User: The target is competence protein ComEA from Pelagibaculum spongiae, and the binder is a nanobody. Each chain is numbered sequentially from its first residue.
Target sequence: MATAESSTKSTLAQTAVQAESVIDINQASAEQIADALKGVGLSKAQAIVAYREVHGPFVKAEELIKVKGIGQSTVAKNIQRIQINLQ
Starting binder sequence: QVQLQESGGGLVQAGGSLRLSCAASRSTFGKFTMNWYRQPPGMQRELVATIGIDGTTKYADSVKGRFTISRDRARNTVYLQMNSLKPEDTGVYYCNARRYGLSEVPPEEYWGQGTQVTVSS

Folding the sequences together gives this model.
Amino acid sequence: MATAESSTKSTLAQTAVQAESVIDINQASAEQIADALKGVGLSKAQAIVAYREVHGPFVKAEELIKVKGIGQSTVAKNIQRIQINLQ
Amino acid sequence: QVQLQESGGGLVQAGGSLRLSCAASRSTFGKFTMNWYRQPPGMQRELVATIGIDGTTKYADSVKGRFTISRDRARNTVYLQMNSLKPEDTGVYYCNARRYGLSEVPPEEYWGQGTQVTVSS
Repeated sequence: MATAESSTKSTLAQTAVQAESVIDINQASAEQIADALKGVGLSKAQAIVAYREVHGPFVKAEELIKVKGIGQSTVAKNIQRIQINLQ
Repeated sequence: QVQLQESGGGLVQAGGSLRLSCAASRSTFGKFTMNWYRQPPGMQRELVATIGIDGTTKYADSVKGRFTISRDRARNTVYLQMNSLKPEDTGVYYCNARRYGLSEVPPEEYWGQGTQVTVSS
């Protein structure tokens, strides 16, 4: 099972910075989320990570509206960048 | 270190039920979210159900109303009750324990070996 490796995080972050790509909202760091999602700065990205720590991984992109400071318009503009099952 | 062992998979007819179990080698329920994933043949692994540290349960839309995740703290075991099974539910089911850190990437994560579920029509 090669679905979670510490050594891949830096490579994926560098790749995401170089090109538009989807991110796995359930694996990405707050920094990676802030870099990838328009209208989501580090503070909001930290709130996303805190939410999933307590309530478990997001089951769909629309669940992000439950995170403080993230509304429907933010999710809609980023919907093509958000992946839930990226493995 | 946490070791996870799934059991309860098998062959079942459409419309039937199975109950999967995931035994953890130590208590996970105060630190880790517990999740069930499945991997259908030739497809990517997908999140099926989760139970959060706070006990919140969530389900993928494809299984909502048919599957129930639960836990037994005394036995360090998480269950997935699967009712009204469909051929589309066929796949390898994996138990997952995950702990996110605010700044850590990737999260601390443990996987079981998987249990096969086959739903015949």
All structures and binding effects discussed here are computed predictions; none has been measured in a laboratory. The first trial combines Ile53Leu in CDR2 with Tyr100Asn in CDR3. What happens?

Reply: In the starting design, the binder's Ile53 shares a backbone-to-backbone hydrogen bond with the target's Val54. The binder's Tyr100 lies against the target's Asn26, Arg52 and Glu53, and its side chain hydrogen-bonds to the backbone of Asn26. The pair is predicted to improve binding, so both substitutions are carried forward. Leu53 keeps the backbone bond and now also covers the target's Val54. Asn100 gives up the ring's contacts, while the binder's Arg98 takes over the bond to Asn26 and reaches the target's Pro57. A likely reason is that the smaller Asn leaves room for Arg98, though the two substitutions are not separated.

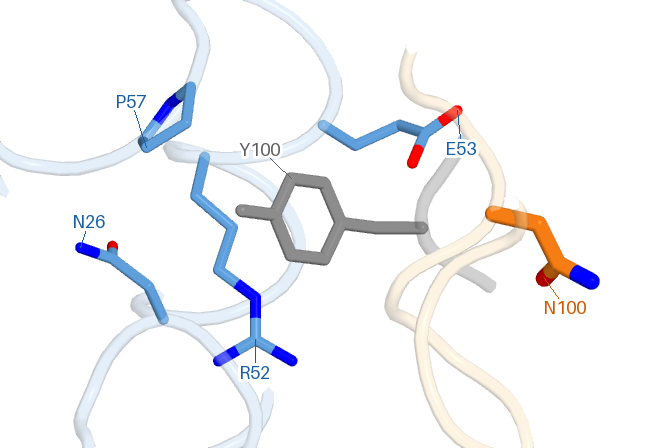
Tyr100Asn near the target's Asn26, Arg52, Glu53 and Pro57, with the old side chain in gray, the new one in orange and target residues in blue. Here and below, any dashes link polar atoms that lie close in one sampled model; only those that persist from model to model count as bonds in the text.

User: Next come Gly52Tyr in CDR2 and Leu102Asp in CDR3. What do they replace?

Reply: The binder's Gly52 makes only slight contact with the target's Val54 and His55. Leu102 rests on a nonpolar patch, the target's Val49 and Ala50. The double variant underperforms the best design so far in silico by a wide margin, and is dropped. The model gives no reliable placement for it, so new contacts can't be read. One plausible reason is that Asp102 brings a charge to a patch that suits a greasy side chain; bulky Tyr52 may also contribute.

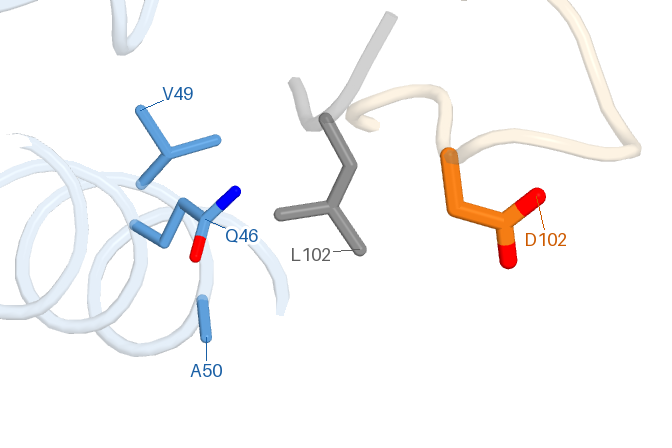
Leu102Asp beside the target's Gln46, Val49 and Ala50, laid onto the earlier design's pose.

User: What about Leu53Thr in CDR2, with Ser103Pro and Glu104Asn in CDR3?

Reply: Leu53 has its backbone bond to the target's Val54 and covers that residue's side chain. Ser103 only grazes the target's Ser29, and Glu104 has no lasting contact. Together the three are predicted to impair binding, so the best design so far stands. Thr53 keeps the backbone bond and adds a side-chain hydrogen bond to Val54's backbone, but no longer covers Val54. Asn104 gains bonds to the backbone of the target's Ala30 and Glu31. The loss of nonpolar cover at position 53 may outweigh those gains.

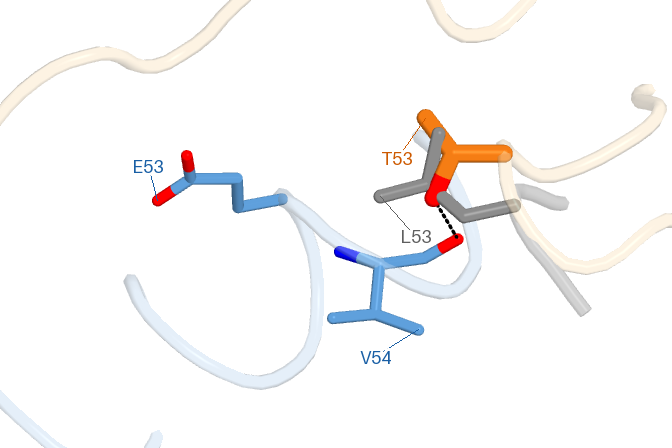
Leu53Thr beside the target's Glu53 and Val54.

User: And Leu53Asp, Asp54Gln and Tyr59Val, all in CDR2?

Reply: Leu53 is the one with firm contacts, all to the target's Val54. The binder's Asp54 lightly touches Val54 and His55, and Tyr59 lightly touches the target's Val59. This trial falls far below the best design so far in the predictions, and none of it is kept. With no dependable pose, the new contacts remain unknown. Placing a charged Asp against nonpolar Val54 is a reasonable suspect, but the other two substitutions could share the blame.

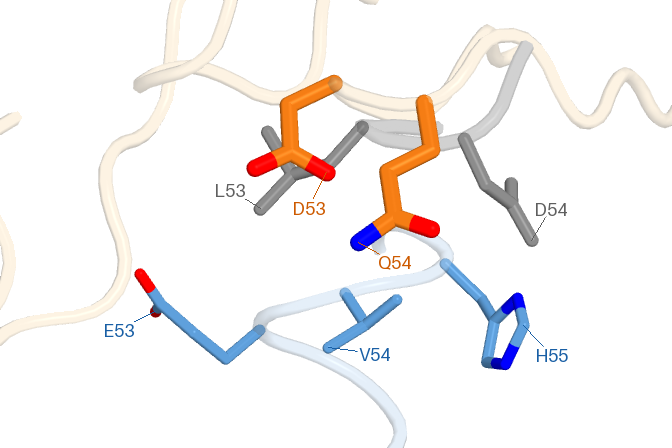
Leu53Asp and Asp54Gln near the target's Glu53, Val54 and His55, laid onto the earlier design's pose.

User: Now Thr33Ile in CDR1, Lys58Gln in CDR2 and Leu102Ser in CDR3. What were those residues doing?

Reply: Lys58 does the most. It forms a salt bridge with the target's Glu63, hydrogen-bonds to the backbone of His55, Gly56 and Pro57, and lies along His55 and Val59. Thr33 sits on the target's Gly56, and Leu102 on Val49 and Ala50. Predicted binding drops sharply, and the substitutions are discarded. The model can't place this variant with confidence either. Gln58 lacks the positive charge that pairs with Glu63, which probably hurts, although Ser102 also gives up nonpolar surface.

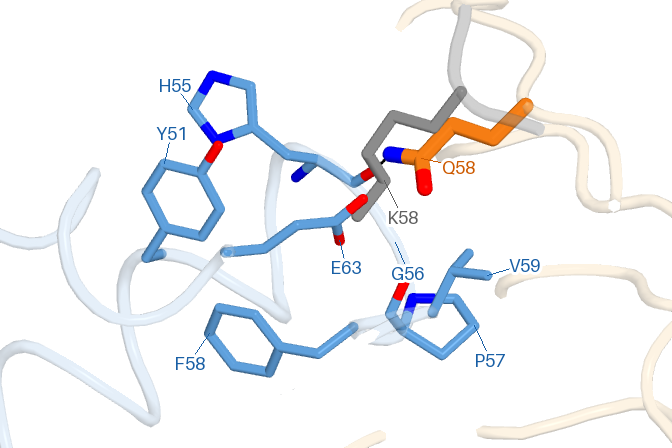
Lys58Gln among the target's Tyr51, His55, Gly56, Pro57, Phe58, Val59 and Glu63.

User: How do Val105Gly and Glu109Asn, both in CDR3, compare?

Reply: Val105 has no lasting contact in the best design so far, whereas Glu109 hydrogen-bonds to the target's Gln27. The pair underperforms in silico, so both original residues stay. Gly105 remains without contacts, and Asn109 loses the bond to Gln27. That lost bond is the clearest candidate for the decline, since the shorter Asn doesn't reach Gln27 in this model.

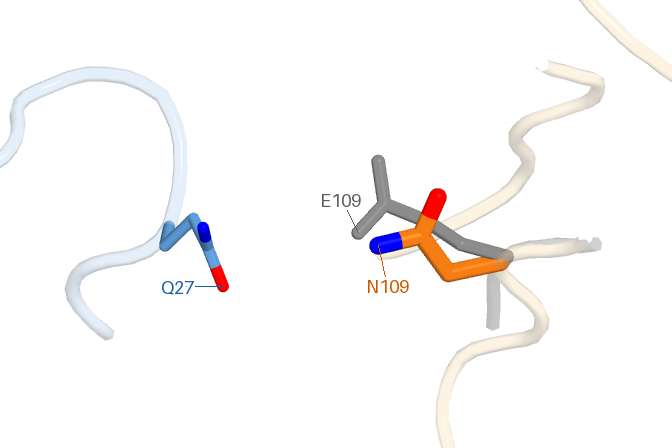
Glu109Asn beside the target's Gln27.

User: Suppose Leu53Thr is paired with Glu104Asn alone, without the proline at 103.

Reply: The starting point is the same: Leu53 bonded to and covering the target's Val54, and Glu104 touching nothing steadily. Again, the prediction is weaker binding than the best design so far, and nothing carries over. Thr53 makes the same exchange as before, a polar bond to Val54's backbone in place of nonpolar cover. This time Asn104 finds no partner. The binder's Asp54 gains contacts with Val54 and His55, but Lys58 loses its packing on the target's Val59. Poorer cover of Val54 remains a fair inference.

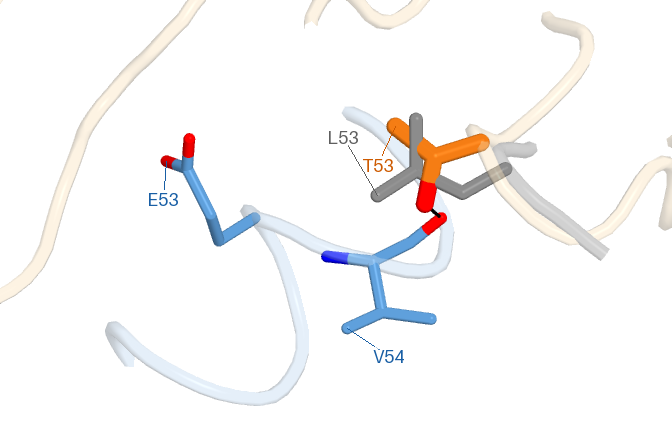
Leu53Thr beside the target's Glu53 and Val54, in the variant that also carries Glu104Asn.

User: What if position 53 goes back to Ile, together with Asp54Gly and Leu102Ser?

Reply: That touches Leu53 on the target's Val54, the light contact of the binder's Asp54 with Val54 and His55, and Leu102 on Val49 and Ala50. The computed result is much worse, and the best design so far is unchanged. No trustworthy pose comes with it. Small, polar Ser102 probably covers the Val49 and Ala50 patch poorly, but the trial can't isolate that effect.

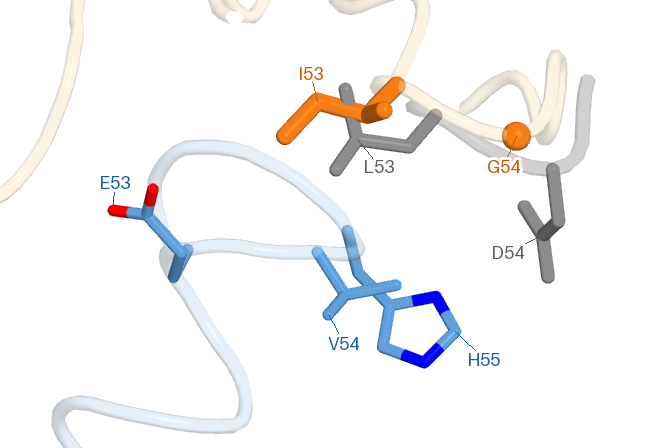
Leu53Ile and Asp54Gly near the target's Glu53, Val54 and His55.

User: Next are Asn35Gly in CDR1, and Gly52Pro and Thr56Lys in CDR2.

Reply: Asn35 rests on the target's Pro57, while Gly52 and Thr56 make only glancing contact, both with His55 and Gly52 also with Val54. The triple variant is predicted to bind far less well, so it is set aside. Pro52 does pack on the target's His55 and Gly56, and the binder's Asp54 gains bonds to Val54 and His55. Against that, Gly35 and Lys56 hold nothing, and Thr33, Leu53 and Arg98 all lose packing. Gly35 has no side chain to cover Pro57, which may be part of the cause.

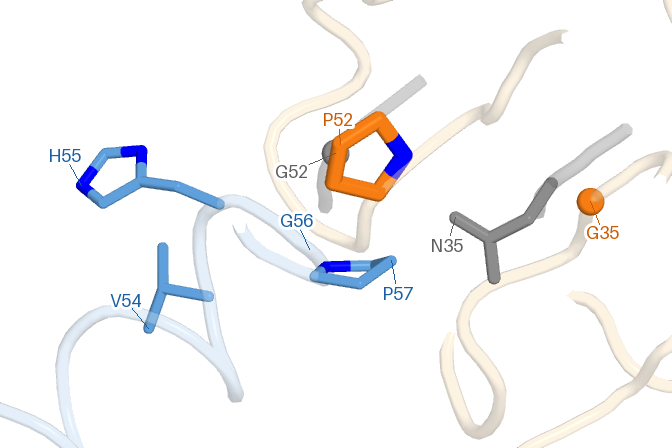
Asn35Gly and Gly52Pro near the target's Val54, His55, Gly56 and Pro57.

User: Would Arg do the job of Lys at 58? The trial is Lys58Arg with Leu53Ile and Gly101Pro.

Reply: Lys58 holds its salt bridge to Glu63, its backbone bonds, and its packing on His55 and Val59. Leu53 covers the target's Val54, and Gly101 brushes Glu53. The combination is predicted to impair binding and isn't adopted. Arg58 keeps the salt bridge and all the backbone bonds, but not the packing on His55 and Val59. Ile53 keeps only its backbone bond, and Arg98 loses its contacts with Asn26 and Pro57. Less nonpolar contact is the likeliest common thread; charge at 58 is evidently not the whole story.

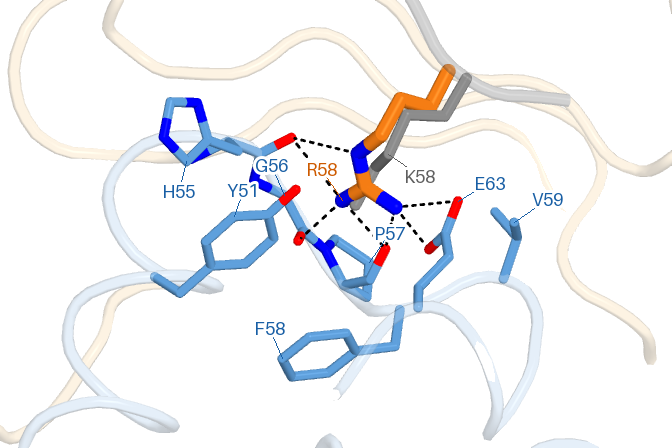
Lys58Arg among the target's Tyr51, His55, Gly56, Pro57, Phe58, Val59 and Glu63.

User: And Leu53Thr with Val105Gly?

Reply: Leu53 is in its usual place on the target's Val54, and Val105 has no lasting contact to lose. The pair ranks below the best design so far in silico, so Leu53 and Val105 both remain. Thr53 once more bonds to Val54's backbone without covering its side chain, and Arg98 no longer packs on the target's Pro57. Asp54 of the binder gains contacts with Val54 and His55, evidently not enough to compensate. Reduced nonpolar contact again fits the result.

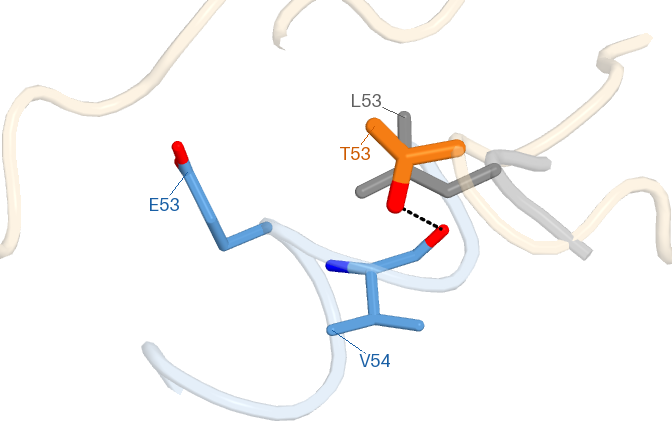
Leu53Thr beside the target's Glu53 and Val54, in the variant that also carries Val105Gly.

User: Val105Gly can also be joined to Gly101Arg. What then?

Reply: Neither original residue offers much: Gly101 brushes the target's Glu53, and Val105 has no steady partner. This pair outperforms the best design so far in the predictions, and both substitutions are carried forward. Yet neither Arg101 nor Gly105 makes a lasting contact. The one visible gain is nearby, where the binder's Asn100 now hydrogen-bonds to the backbone of the target's Val49. The contacts explain little of the improvement.

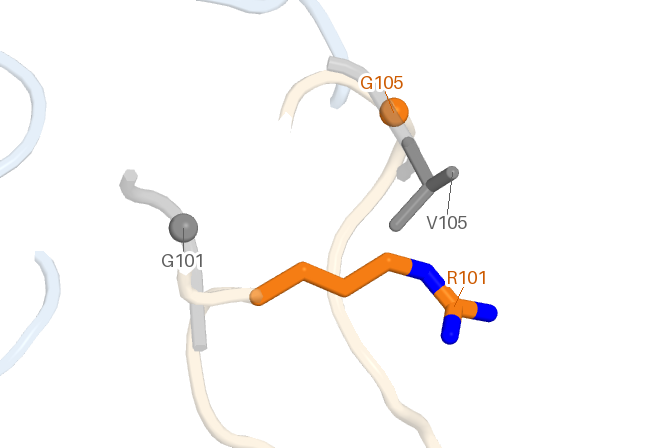
Gly101Arg and Val105Gly, with the old binder laid onto the new pose and no target residue close enough to be drawn.

User: On that updated design, what do Leu53Thr and Glu109Asn do?

Reply: Leu53 still covers the target's Val54, and Glu109 still bonds to Gln27. The two together are predicted to weaken binding, and they are left out. Asn109 keeps the Gln27 bond this time, so that contact doesn't account for the drop. Thr53 again trades cover of Val54 for a polar bond, and Asn100 loses its bond to Val49. Thr's smaller nonpolar surface is the simplest explanation, though not a proven one.

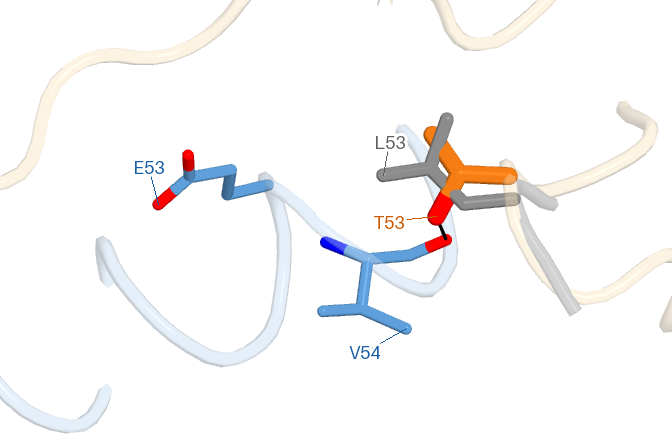
Leu53Thr beside the target's Glu53 and Val54, in the variant that also carries Glu109Asn.

User: Now Asn35Ser, plus Asp54Ile to put a greasy side chain near Val54.

Reply: Asn35 packs on the target's Pro57, while the binder's Asp54 makes light contact with Val54 and His55. Despite some new contacts, the pair is predicted to impair binding, and the best design so far holds. Ile54 does pack on Val54 and His55, and Thr56 gains a hydrogen bond to His55. Ser35, however, barely reaches Pro57. Its shorter side chain may be the cost, but the contacts alone don't settle the matter.

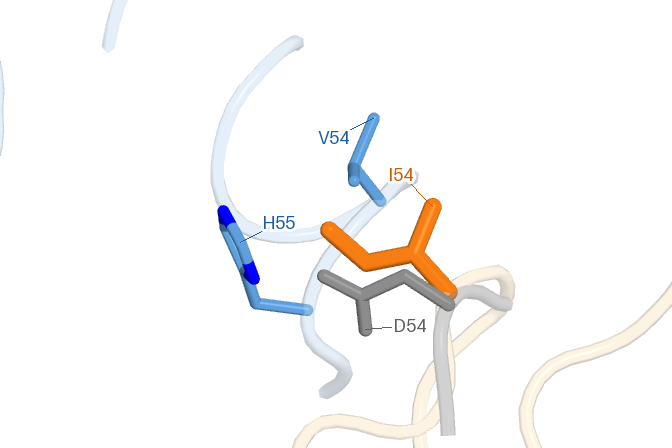
Asp54Ile beside the target's Val54 and His55.

User: What about Asn35Gln, Arg98Ser and Asn100Ser?

Reply: Arg98 bonds to the backbone of the target's Asn26 and packs on Asn26 and Pro57, despite lying near the like-charged Arg52. Asn100 bonds to Val49, Arg52 and Glu53, and Asn35 rests on Pro57. Predicted binding is worse, so all three stay as they were. Gln35 still packs on Pro57, but Ser98 touches nothing steadily, and Ser100 keeps Arg52 while losing Val49. Ser98 is probably too short to replace Arg98's contacts.

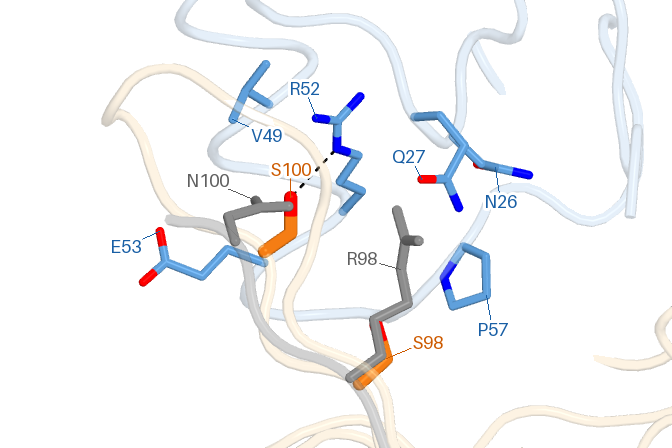
Arg98Ser and Asn100Ser near the target's Asn26, Gln27, Val49, Arg52, Glu53 and Pro57.

User: And Asp54Gly, Lys58Arg and Asn100Tyr, which returns the original Tyr?

Reply: The old residues are the binder's Asp54, lightly on Val54 and His55; Lys58, with its salt bridge to Glu63; and Asn100, bonded to Val49, Arg52 and Glu53. The computed outcome is a large loss, and none of the three is retained. Arg58 keeps the salt bridge but drops Val59, and Gly54 touches nothing steadily. Tyr100 recovers its bond to the backbone of Asn26, while Arg98 loses its own contacts there. The bulky ring may crowd out Arg98, which would mirror the first trial.

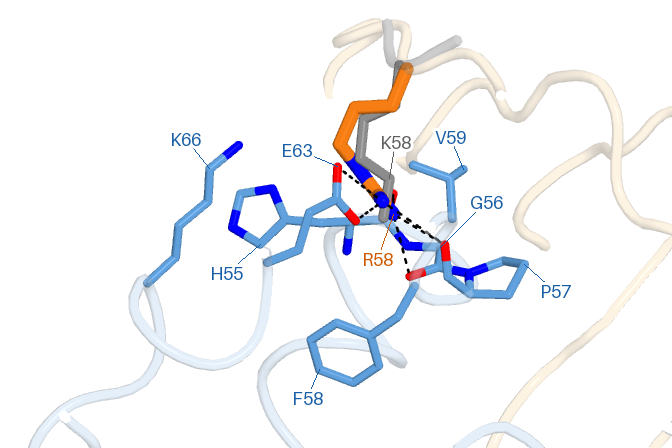
Lys58Arg near the target's His55, Gly56, Pro57, Phe58, Val59, Glu63 and Lys66.

User: Consider Ser103Pro, Glu104Asn and Glu109Asn together, with Leu53 left in place.

Reply: Ser103 has no steady contact, Glu104 sits near the target's like-charged Glu31, and Glu109 bonds to Gln27. The trio is predicted to improve binding over the best design so far, and all three are carried forward. Asn104 now shares a backbone-to-backbone hydrogen bond with the target's Ala30 and packs on Ala30 and Gln46. Asn109 keeps the Gln27 bond, and the neighboring Gly105, Pro106 and Pro107 gain contacts with Arg52, Ser29 and Gln27. Asn100 gives up its hydrogen bonds in exchange. Removing the negative charge near Glu31 probably helps, but the shares of the three can't be divided.

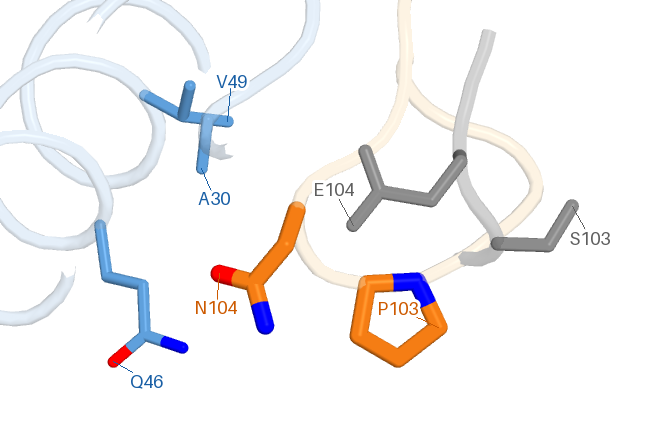
Ser103Pro and Glu104Asn near the target's Ala30, Gln46 and Val49, with the old binder laid onto the new pose.

User: What do Lys58Ser, Arg98Asn and Asn109Ile do to that design?

Reply: Lys58 has its salt bridge to Glu63 and its backbone bonds, Arg98 holds Asn26 and Pro57, and Asn109 bonds to Gln27. The triple variant falls far short of the best design so far in silico, and is rejected. Its pose is too uncertain to interpret. Ser58 can't supply the charge that pairs with Glu63, a likely contributor alongside the other two changes.

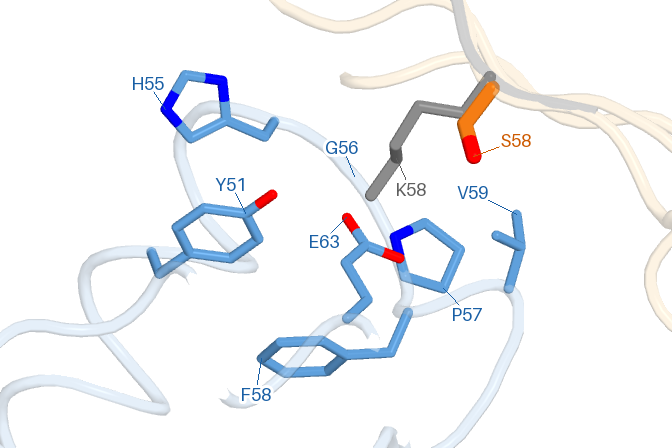
Lys58Ser among the target's Tyr51, His55, Gly56, Pro57, Phe58, Val59 and Glu63, laid onto the earlier design's pose.

User: Which design comes out on top, and what does this target want from a binder?

Reply: The overall best carries Ile53Leu, Tyr100Asn, Gly101Arg, Ser103Pro, Glu104Asn, Val105Gly and Glu109Asn, and is predicted to bind far better than the starting design.
Final binder sequence: QVQLQESGGGLVQAGGSLRLSCAASRSTFGKFTMNWYRQPPGMQRELVATIGLDGTTKYADSVKGRFTISRDRARNTVYLQMNSLKPEDTGVYYCNARRNRLPNGPPENYWGQGTQVTVSS

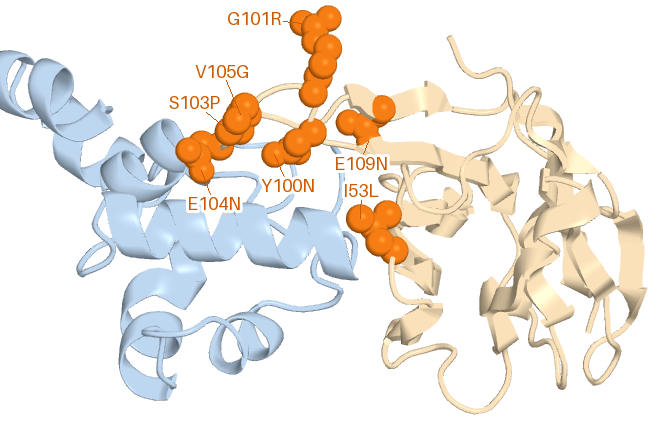
The whole final complex, with the target in pale blue, the binder in pale orange and the side chains that differ from the start as orange spheres.

The predictions favor a long, positively charged side chain at 58, facing the target's Glu63. Lys is preferred: Gln and Ser come with large losses, and Arg fares worse both times even with its salt bridge intact. At 53 they favor Leu, which covers the target's Val54. Thr accompanies a decline in all four of its trials, Ile in both of its returns, and Asp in a severe one, though always with other substitutions.

Position 35 seems to want Asn against the target's Pro57, as Gly, Ser and Gln all appear in weaker variants. Arg98 is worth keeping for Asn26 and Pro57, with a modest Asn at 100 beside it rather than Tyr or Ser. Leu102 is best left nonpolar, since Asp and Ser there coincide with large losses. Gly52 and the binder's Asp54 also look best unchanged.

Near the target's Ala30 and Glu31, an uncharged Asn at 104 suits the site better than Glu, provided Leu53 stays. Asn at 109 can hold Gln27, but it appears in both weaker and stronger variants, as does Gly105, so their value seems to depend on their companions. The main things to avoid are charge against the target's nonpolar patches, lost charge opposite Glu63, and polar replacements for Leu53. Because every trial combined substitutions, these remain leads to test one at a time.